The binder covered one flank of an HMA domain-containing protein from Cuscuta sect. Cleistogrammica, where a strand with exposed backbone ran beside a helix. Hydrophobic side chains lay between the two, and charged ones lined the strand. Every structure and binding effect described here was predicted by computer, not measured.

Target sequence: MSNHEVCGMEMRINLDCPACCKKMDRILLRMKEIEKRKIDGKNNMVVVCGRFDYAEVAIKIRKKMRRRVEILDVQMFTAQPE

Starting antibody Fv: VH: EVQLVQSGAEVKKPGESLKISCKGSGYKFTGGFIGWVRQMPGKGLEWMGVIFIVNSATRYSPSFQGQVTISADKSISTAYLQWSSLKASDTAMYYCARVDVILSEFVTSYVARVWGKGTTVTVSS VL: QSVLTQPPSASGTPGQRVTISCSGSSSNIGASEVYWYQQLPGTAPKLFIYRNNERPSGVPDRFSGSKSGTSASLAISGLRSEDEADYYCAAGDSSTNSGVFGTGTKVTVL

Computed backbone of the complex, before any changes:
């Protein structure tokens, strides 16, 4: 992936308890390629943003959470600081 | 209100090329995935392949690898299925679908939540 | 190409329960969630069962799915004339890294 391209990815993952949400948050915090994250445990949704290969990130999250990951949406942006 | 609008019916002769289209609306097309499904007359459904629109990565079913080309034009929210040389056995209904990609421990699955109405392709001499 | 085996047809009278089997292998149903699609005559398929036994919004609760081992089943309770359609199971397949559909079952309402 290009260094100036930013990837946003929306995933559905079962987050049926507060401990699962805390585990997800801990996992994402330790992934340096994740620059922004949003965890919506009520709707079983996770959105991540950063400079990464989306497939590698999705597989890593699946492995670390040991849970099914549904990839719903992937977008690429070109970052243009002013 | 996700919609997929497929191009019209095609009548072709063997050996001719063909490119049919699937235009998405009502969602961020570039963020999604489009699958193609063949249904020969009186037969069942067959997965042909899936395109990951964001980077145009494709995954073909083994029996379709090298037989068709799946592509997309992000600027007009359109996916394509194309043949360089049609055969009579290509006569079928072709559906596009917006798919979700499911990663599990042993397998990747595709779930077609929204389907186009299909494009009939008839190839006869 | 891998295929999931379904009976070619099934029938019932209005109000009856009809079940459709879907037989696969350890590389598909045994490793994958199962999905079911309804195809009304002359129309595109529609997702009816998701993740073995879940119904998308708008699908009547008389449709139910199950999975056991390398087999799956779709049940239609309270059969109605509008249920007359072709039904396809589907799964991922680890040996091909692709999706696979069942052979299809035509449901007739007598």
């Amino acid at each position: 992936m290009s260094n100036h391209e930013v990837c946003g990815m929306e995933m559905r993952i079962n987050l049926d308890c507060p401990a699962c949400c805390k585990k997800m948050d801990r996992i994402l915090l330790r992934m340096k390629e994740i620059e922004k994250r949003k965890i919506d445990g009520k709707n079983n949704m996770v959105v991540v943003c950063g400079r990464f290969d989306y497939a590698e990130v999705a597989i890593k999250i699946r492995k670390k959470m040991r849970r099914r990951v549904e990839i719903l949406d992937v977008q690429m942006f070109t970052a243009q600081p002013e | 209100e996700v919609q997929l609008v497929q191009s019209g019916a095609e009548v072709k002769k063997p050996g001719e090329s063909l490119k049919i289209s699937c235009k998405g609306s009502g969602y961020k097309f570039t963020g999604g995935f489009i699958g193609w499904v063949r249904q020969m007359p009186g037969k069942g459904l067959e997965w042909m392949g899936v395109i990951f629109i964001v980077n145009s990565a494709t995954r073909y079913s083994p029996s379709f690898q090298g037989q068709v080309t799946i592509s997309a034009d992000k600027s007009i929210s359109t996916a394509y299925l194309q043949w360089s040389s049609l055969k009579a056995s290509d006569t079928a209904m072709y559906y596009c679908a917006r798919v979700d990609v499911i990663l599990s421990e042993f397998v990747t699955s595709y779930v077609a939540r929204v389907w186009g109405k299909g494009t009939t392709v008839t190839v006869s001499s | 190409q891998s295929v999931l085996t379904q009976p070619p047809s099934a029938s019932g009278t209005p109000g009856q329960r009809v079940t459709i089997s879907c037989s696969g292998s350890s590389s598909n149903i045994g490793a994958s969630e199962v999905y079911w699609y309804q195809q009304l005559p002359g129309t595109a398929p529609k997702l009816f069962i998701y993740r073995n036994n879940e119904r998308p919004s708008g699908v009547p609760d008389r449709f139910s799915g199950s999975k056991s081992g390398t087999s799956a089943s779709l049940a239609i309770s309270g059969l109605r004339s509008e249920d007359e359609a072709d039904y396809y199971c589907a799964a991922g397949d680890s040996s091909t890294n692709s999706g696979v559909f069942g052979t299809g079952t035509k449901v007739t309402v007598l």

Numbering runs sequentially along each chain, not by an antibody scheme. At the start, heavy-chain Gly31, Val101 and Leu103 formed backbone hydrogen bonds with the target strand at Val74, Ile71 and Val69, respectively, while light-chain Glu33 made a salt bridge with target Arg68. Each variant was compared with its parent sequence, the best design up to that point.

Heavy-chain V111K replaced a CDR-H3 valine that had no steady contact with the target. The variant ranked worse and could not be placed confidently. The contacts did not explain why, though the valine may have supported the loop's shape.

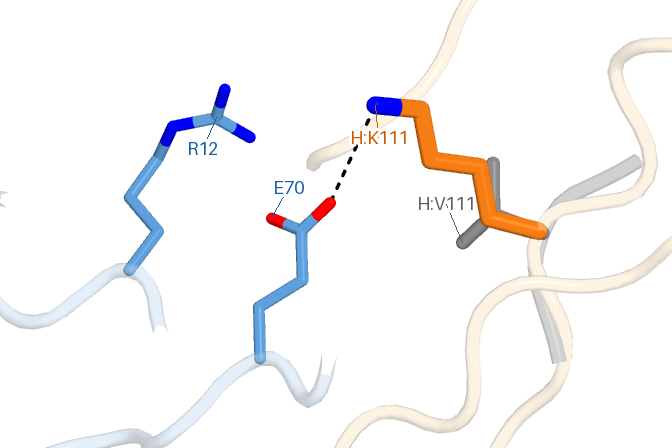
Heavy-chain V111K is shown with target Arg12 and Glu70, with the old side chain gray, the new one orange and the target residues blue. Only one of the repeated predictions is pictured each time, with dashes for its possible hydrogen bonds; the discussion ignores those that don't recur across predictions.

In heavy-chain L103I/E105D, the original leucine lay against target Ala58, Ile59 and Ile71, and the glutamate against target Arg62. This pair ranked far worse, leaving no reliable model of the complex. Moving the leucine's branch point or shortening the glutamate could each have spoiled the fit.

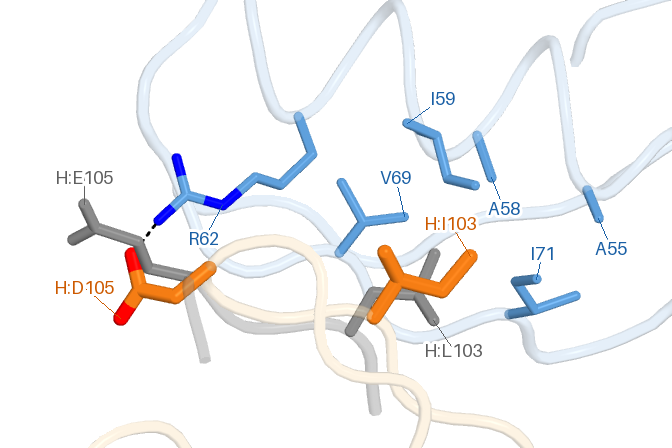
Heavy-chain L103I/E105D appears with target Ala58, Ile59, Arg62 and Ile71.

Heavy-chain G31Y/I102P altered the glycine bonded to target Val74 and the isoleucine resting on target Arg68 and Glu70. It ranked far worse, and its placement was uncertain. Tyrosine may have crowded the strand, or proline may have distorted the backbone between two hydrogen-bonding neighbours.

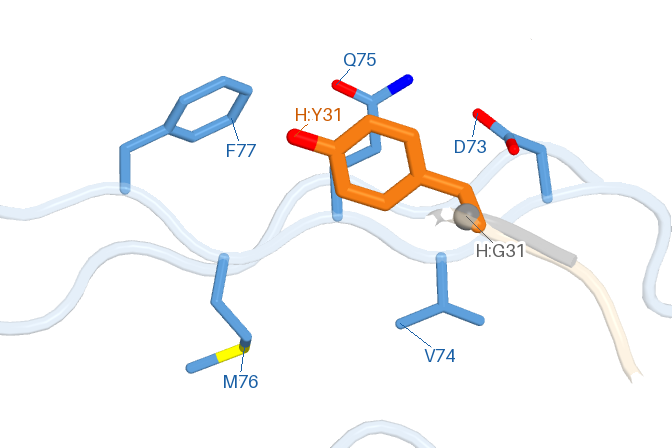
Heavy-chain G31Y, laid onto the parent's pose, is shown beside target Asp73 through Phe77.

Heavy-chain R98Y came with light-chain Y35F. The arginine only grazed target Leu72, and the light-chain tyrosine had no consistent target partner. The result ranked far worse, with no dependable binding geometry. One or both residues may have held the antibody's loops in position.

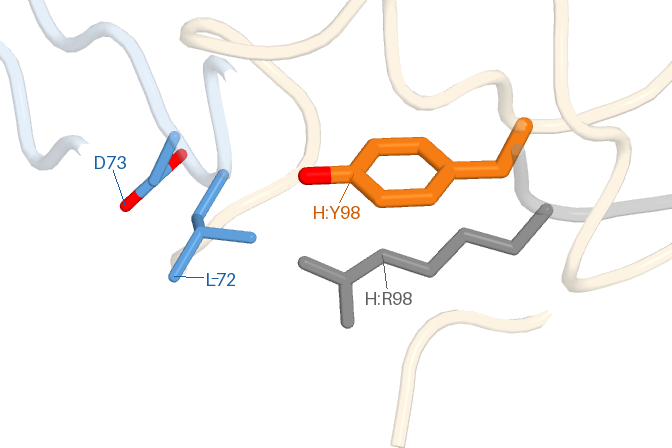
Heavy-chain R98Y is drawn with target Leu72 and Asp73.

Heavy-chain F52L changed a CDR-H2 phenylalanine that leaned on Tyr54 of the target helix. This mutation ranked far better and gave the new parent sequence. Leucine touched both target Tyr54 and Val74, spanning helix and strand. Heavy-chain Phe33 also reached target Tyr54, and heavy-chain Lys28 traded contact with target Gln75 for a salt bridge to Glu10. The smaller side chain probably let the loops settle more snugly.

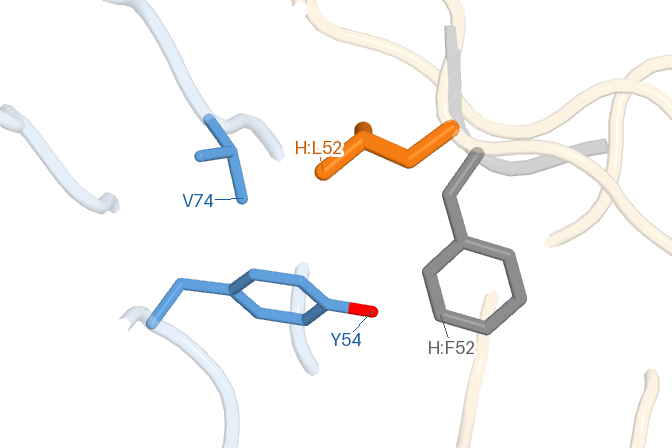
Heavy-chain F52L is shown with target Tyr54 and Val74.

Heavy-chain L52F/A57N restored that phenylalanine and replaced an alanine that brushed target Tyr54. The variant ranked worse. The contacts gained with leucine disappeared, and asparagine found no steady partner. Given the previous variant, the returning ring was the likely cause.

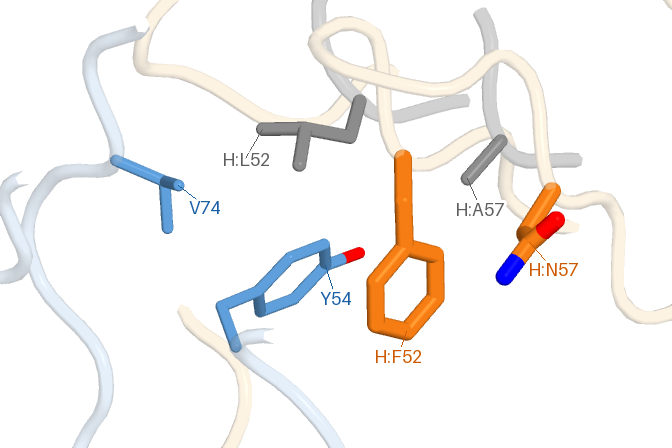
Heavy-chain L52F/A57N appears beside target Tyr54 and Val74.

Heavy-chain E105D was paired with light-chain R51W. The glutamate now made only marginal contact with target Arg62, while the arginine lay against target Arg68 despite their shared charge. Together they ranked far worse, and no trustworthy pose emerged. Tryptophan's bulk was a plausible cause, but so was the aspartate, which had appeared in a poor variant before.

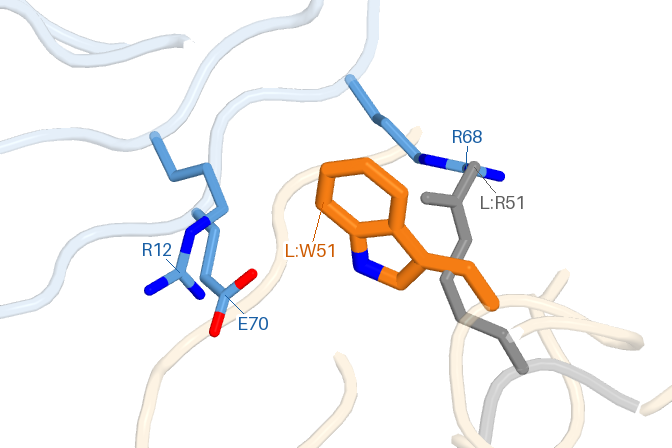
Light-chain R51W is shown with target Arg12, Arg68 and Glu70.

Heavy-chain K28R/G31M replaced the lysine that paired with target Glu10 and touched Asp73, along with the glycine bonded to target Val74. It ranked worse. Neither new residue held a steady target contact, so losing the salt bridge, the backbone bond or both probably mattered.

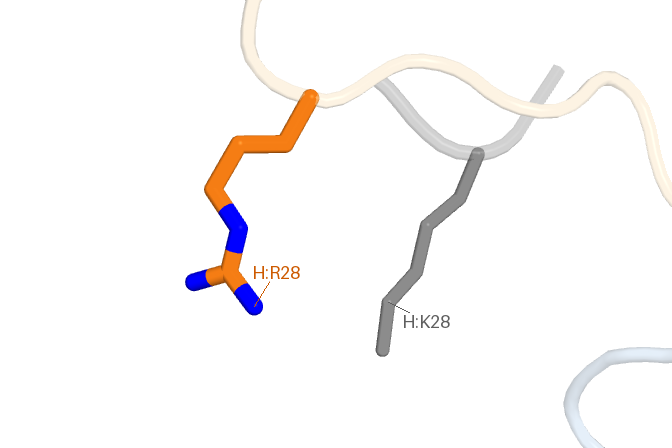
Heavy-chain K28R is shown with the parent laid onto the new pose and no target residue near enough to draw.

In heavy-chain V101G/L103F, both original residues bonded to the target strand, and the leucine also nestled among target Ala58, Ile59, Arg62 and Ile71. The ranking was far worse, with the complex left uncertain. Glycine may have loosened the loop, and phenylalanine may have been too large for the hollow.

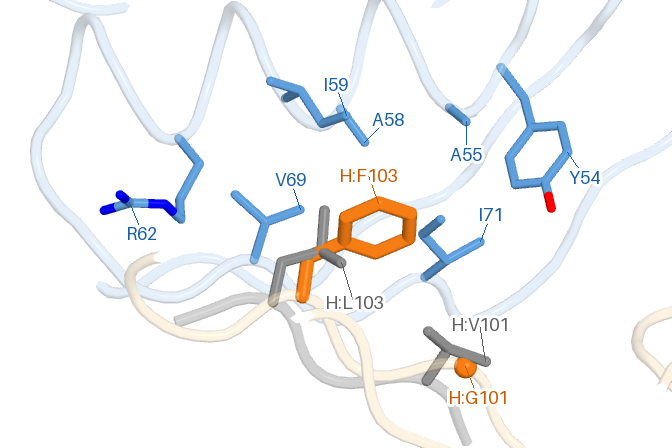
Heavy-chain V101G/L103F is drawn with target Ala58, Ile59, Arg62, Val69 and Ile71.

Heavy-chain K28S/S104L exchanged the lysine contacting target Glu10 and Asp73, and a serine that skimmed target Arg62. This variant ranked far better, and both mutations were carried forward. Heavy-chain Leu104 lay against target Arg68, and its neighbour Leu103 added packing against target Val69. Heavy-chain Ser28 scarcely reached target Asp73, so the salt bridge was dispensable here. Leucine covering the arginine's hydrocarbon stem could explain the gain, although neither mutation was tested alone.

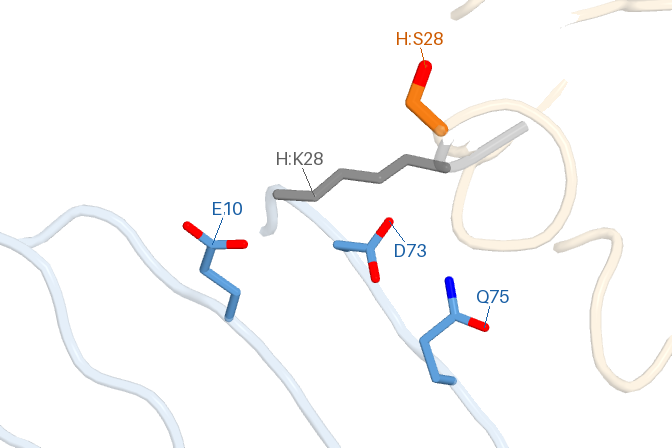
Heavy-chain K28S appears with target Glu10, Asp73 and Gln75.

Heavy-chain D100R/A112M changed an aspartate close to the similarly charged target Glu70, and an alanine without steady target contact. It ranked better and became the parent sequence. The arginine formed a salt bridge with target Glu70 and lay against Leu72, while methionine engaged nothing on the target consistently. Turning repulsion into attraction probably outweighed the arginine's nearness to target Arg12, though an indirect effect of methionine remained possible.

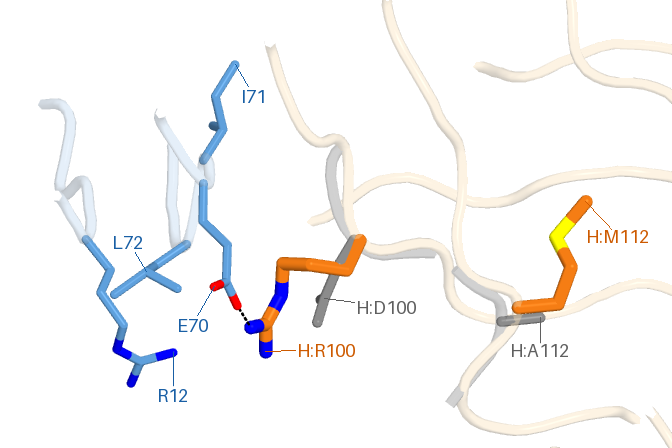
Heavy-chain D100R/A112M is shown with target Arg12, Glu70, Ile71 and Leu72.

Heavy-chain I102W enlarged the residue lying across target Arg68 and Glu70. The variant ranked far worse and could not be positioned reliably. The broad ring probably did not fit so close to the paired backbones.

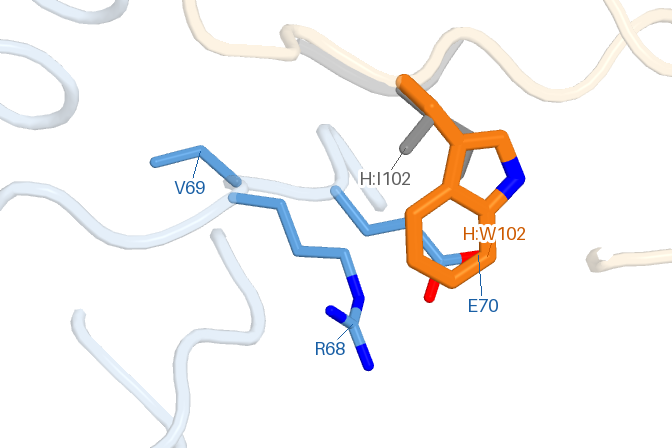
Heavy-chain I102W is drawn beside target Arg68, Val69 and Glu70.

Heavy-chain I102L swapped the same isoleucine for its isomer. It ranked worse, even though leucine still touched target Arg68 and Glu70. The contacts offered no explanation, but isoleucine's beta branching may have better suited an extended backbone.

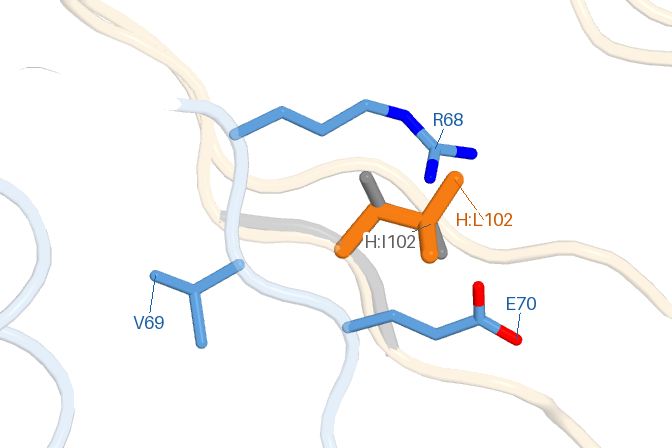
Heavy-chain I102L is shown beside target Arg68, Val69 and Glu70.

Heavy-chain L104V and light-chain R51M changed two residues that rested on target Arg68. The combination ranked far worse. Both replacements kept that contact, leaving the cause unclear. Valine may have covered less surface, or the light-chain arginine may have had a structural role.

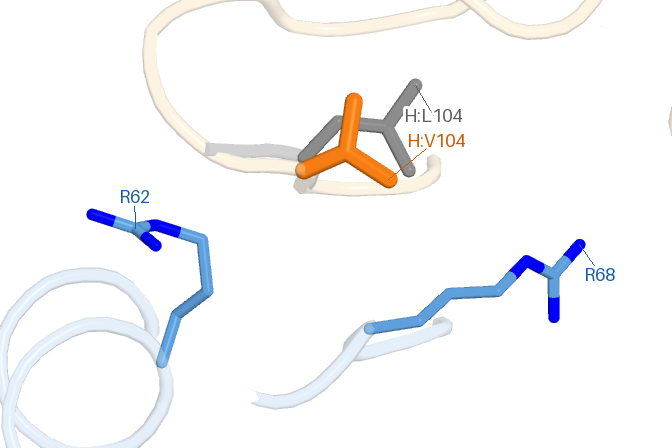
Heavy-chain L104V appears with target Arg62 and Arg68.

Heavy-chain Y27G removed a ring touching target Gln75, while light-chain R51K altered the arginine beside target Arg68. The ranking was about the same, and the parent sequence was retained. Lysine preserved the charge and contact, glycine lost the tyrosine's contact, and the backbone of heavy-chain Leu104 gained a hydrogen bond to target Arg62. The effects may have been small or may have cancelled.

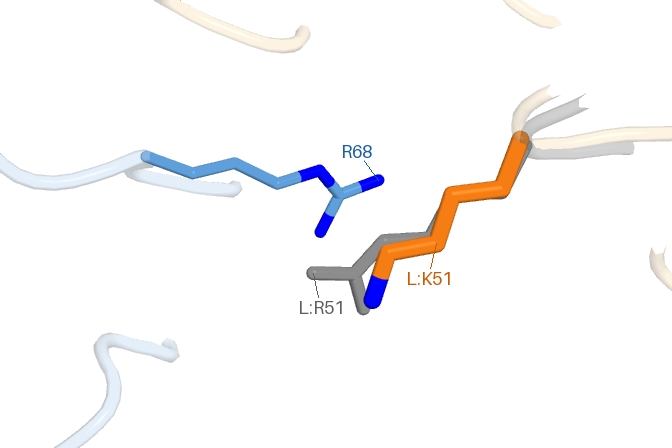
Light-chain R51K is shown with target Arg68.

Heavy-chain R100S/L103P replaced the arginine paired with target Glu70 and the leucine that touched the target helix and bonded to Val69. This variant ranked far worse. Serine hydrogen-bonded to target Glu70, and proline touched target Ile59 and Ile71 and made a backbone bond to Arg62. However, the arginine's salt bridge vanished, as did the backbone bonds to target Val69 and Val74 and the contact of heavy-chain Leu104 with target Arg68. Proline lacks an amide hydrogen and probably disrupted the strand pairing.

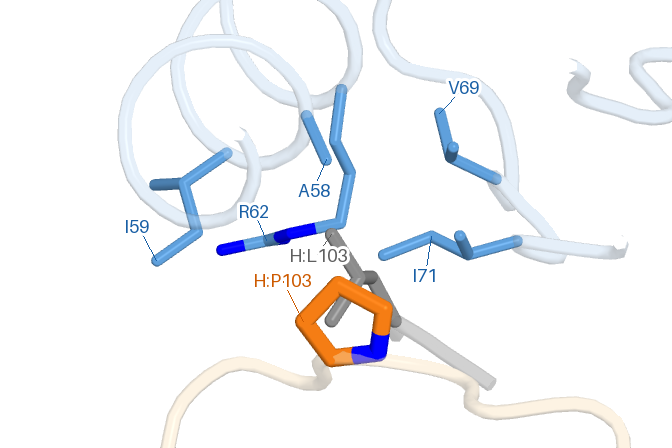
Heavy-chain L103P is drawn with target Ala58, Ile59, Arg62, Val69 and Ile71.

The best design carried heavy-chain K28S/F52L/D100R/S104L/A112M. It ranked far better than the start, and its interface was predicted with confidence.

Final sequence: VH: EVQLVQSGAEVKKPGESLKISCKGSGYSFTGGFIGWVRQMPGKGLEWMGVILIVNSATRYSPSFQGQVTISADKSISTAYLQWSSLKASDTAMYYCARVRVILLEFVTSYVMRVWGKGTTVTVSS VL: QSVLTQPPSASGTPGQRVTISCSGSSSNIGASEVYWYQQLPGTAPKLFIYRNNERPSGVPDRFSGSKSGTSASLAISGLRSEDEADYYCAAGDSSTNSGVFGTGTKVTVL

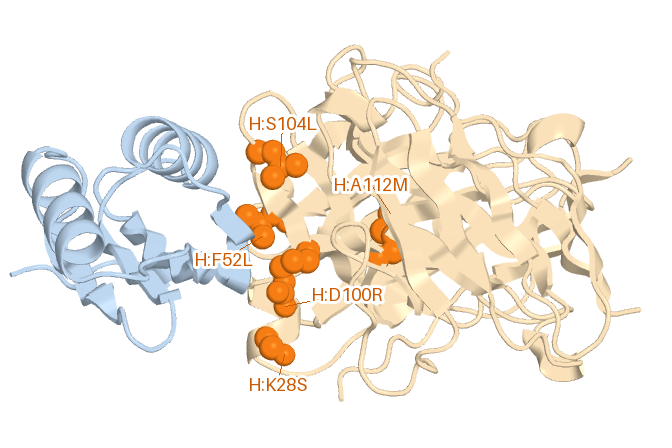
The whole final complex is shown with the target pale blue, the binder pale orange and the side chains that differ from the start as orange spheres.

Overall, the predictions favored a binder that paired with the target strand through the backbones of heavy-chain Gly31, Val101 and Leu103. Around that pairing they favored medium-sized aliphatic side chains on the heavy chain: Leu52 between target Tyr54 and Val74, Ile102 across target Arg68 and Glu70, Leu103 against the target helix, and Leu104 on target Arg68. Heavy-chain Phe33 and Val54 extended the hydrophobic contact, while heavy-chain Arg100 and light-chain Glu33 supplied opposite charges for target Glu70 and Arg68.

Single mutations argued against heavy-chain Phe52, Trp102, Leu102 and Lys111. Paired mutations, less conclusively, argued against proline in the pairing segment, bulk at heavy-chain position 31, replacing heavy-chain Leu103, and uncharged residues at light-chain position 51. Even conservative swaps, and changes away from the contact surface, could weaken predicted binding.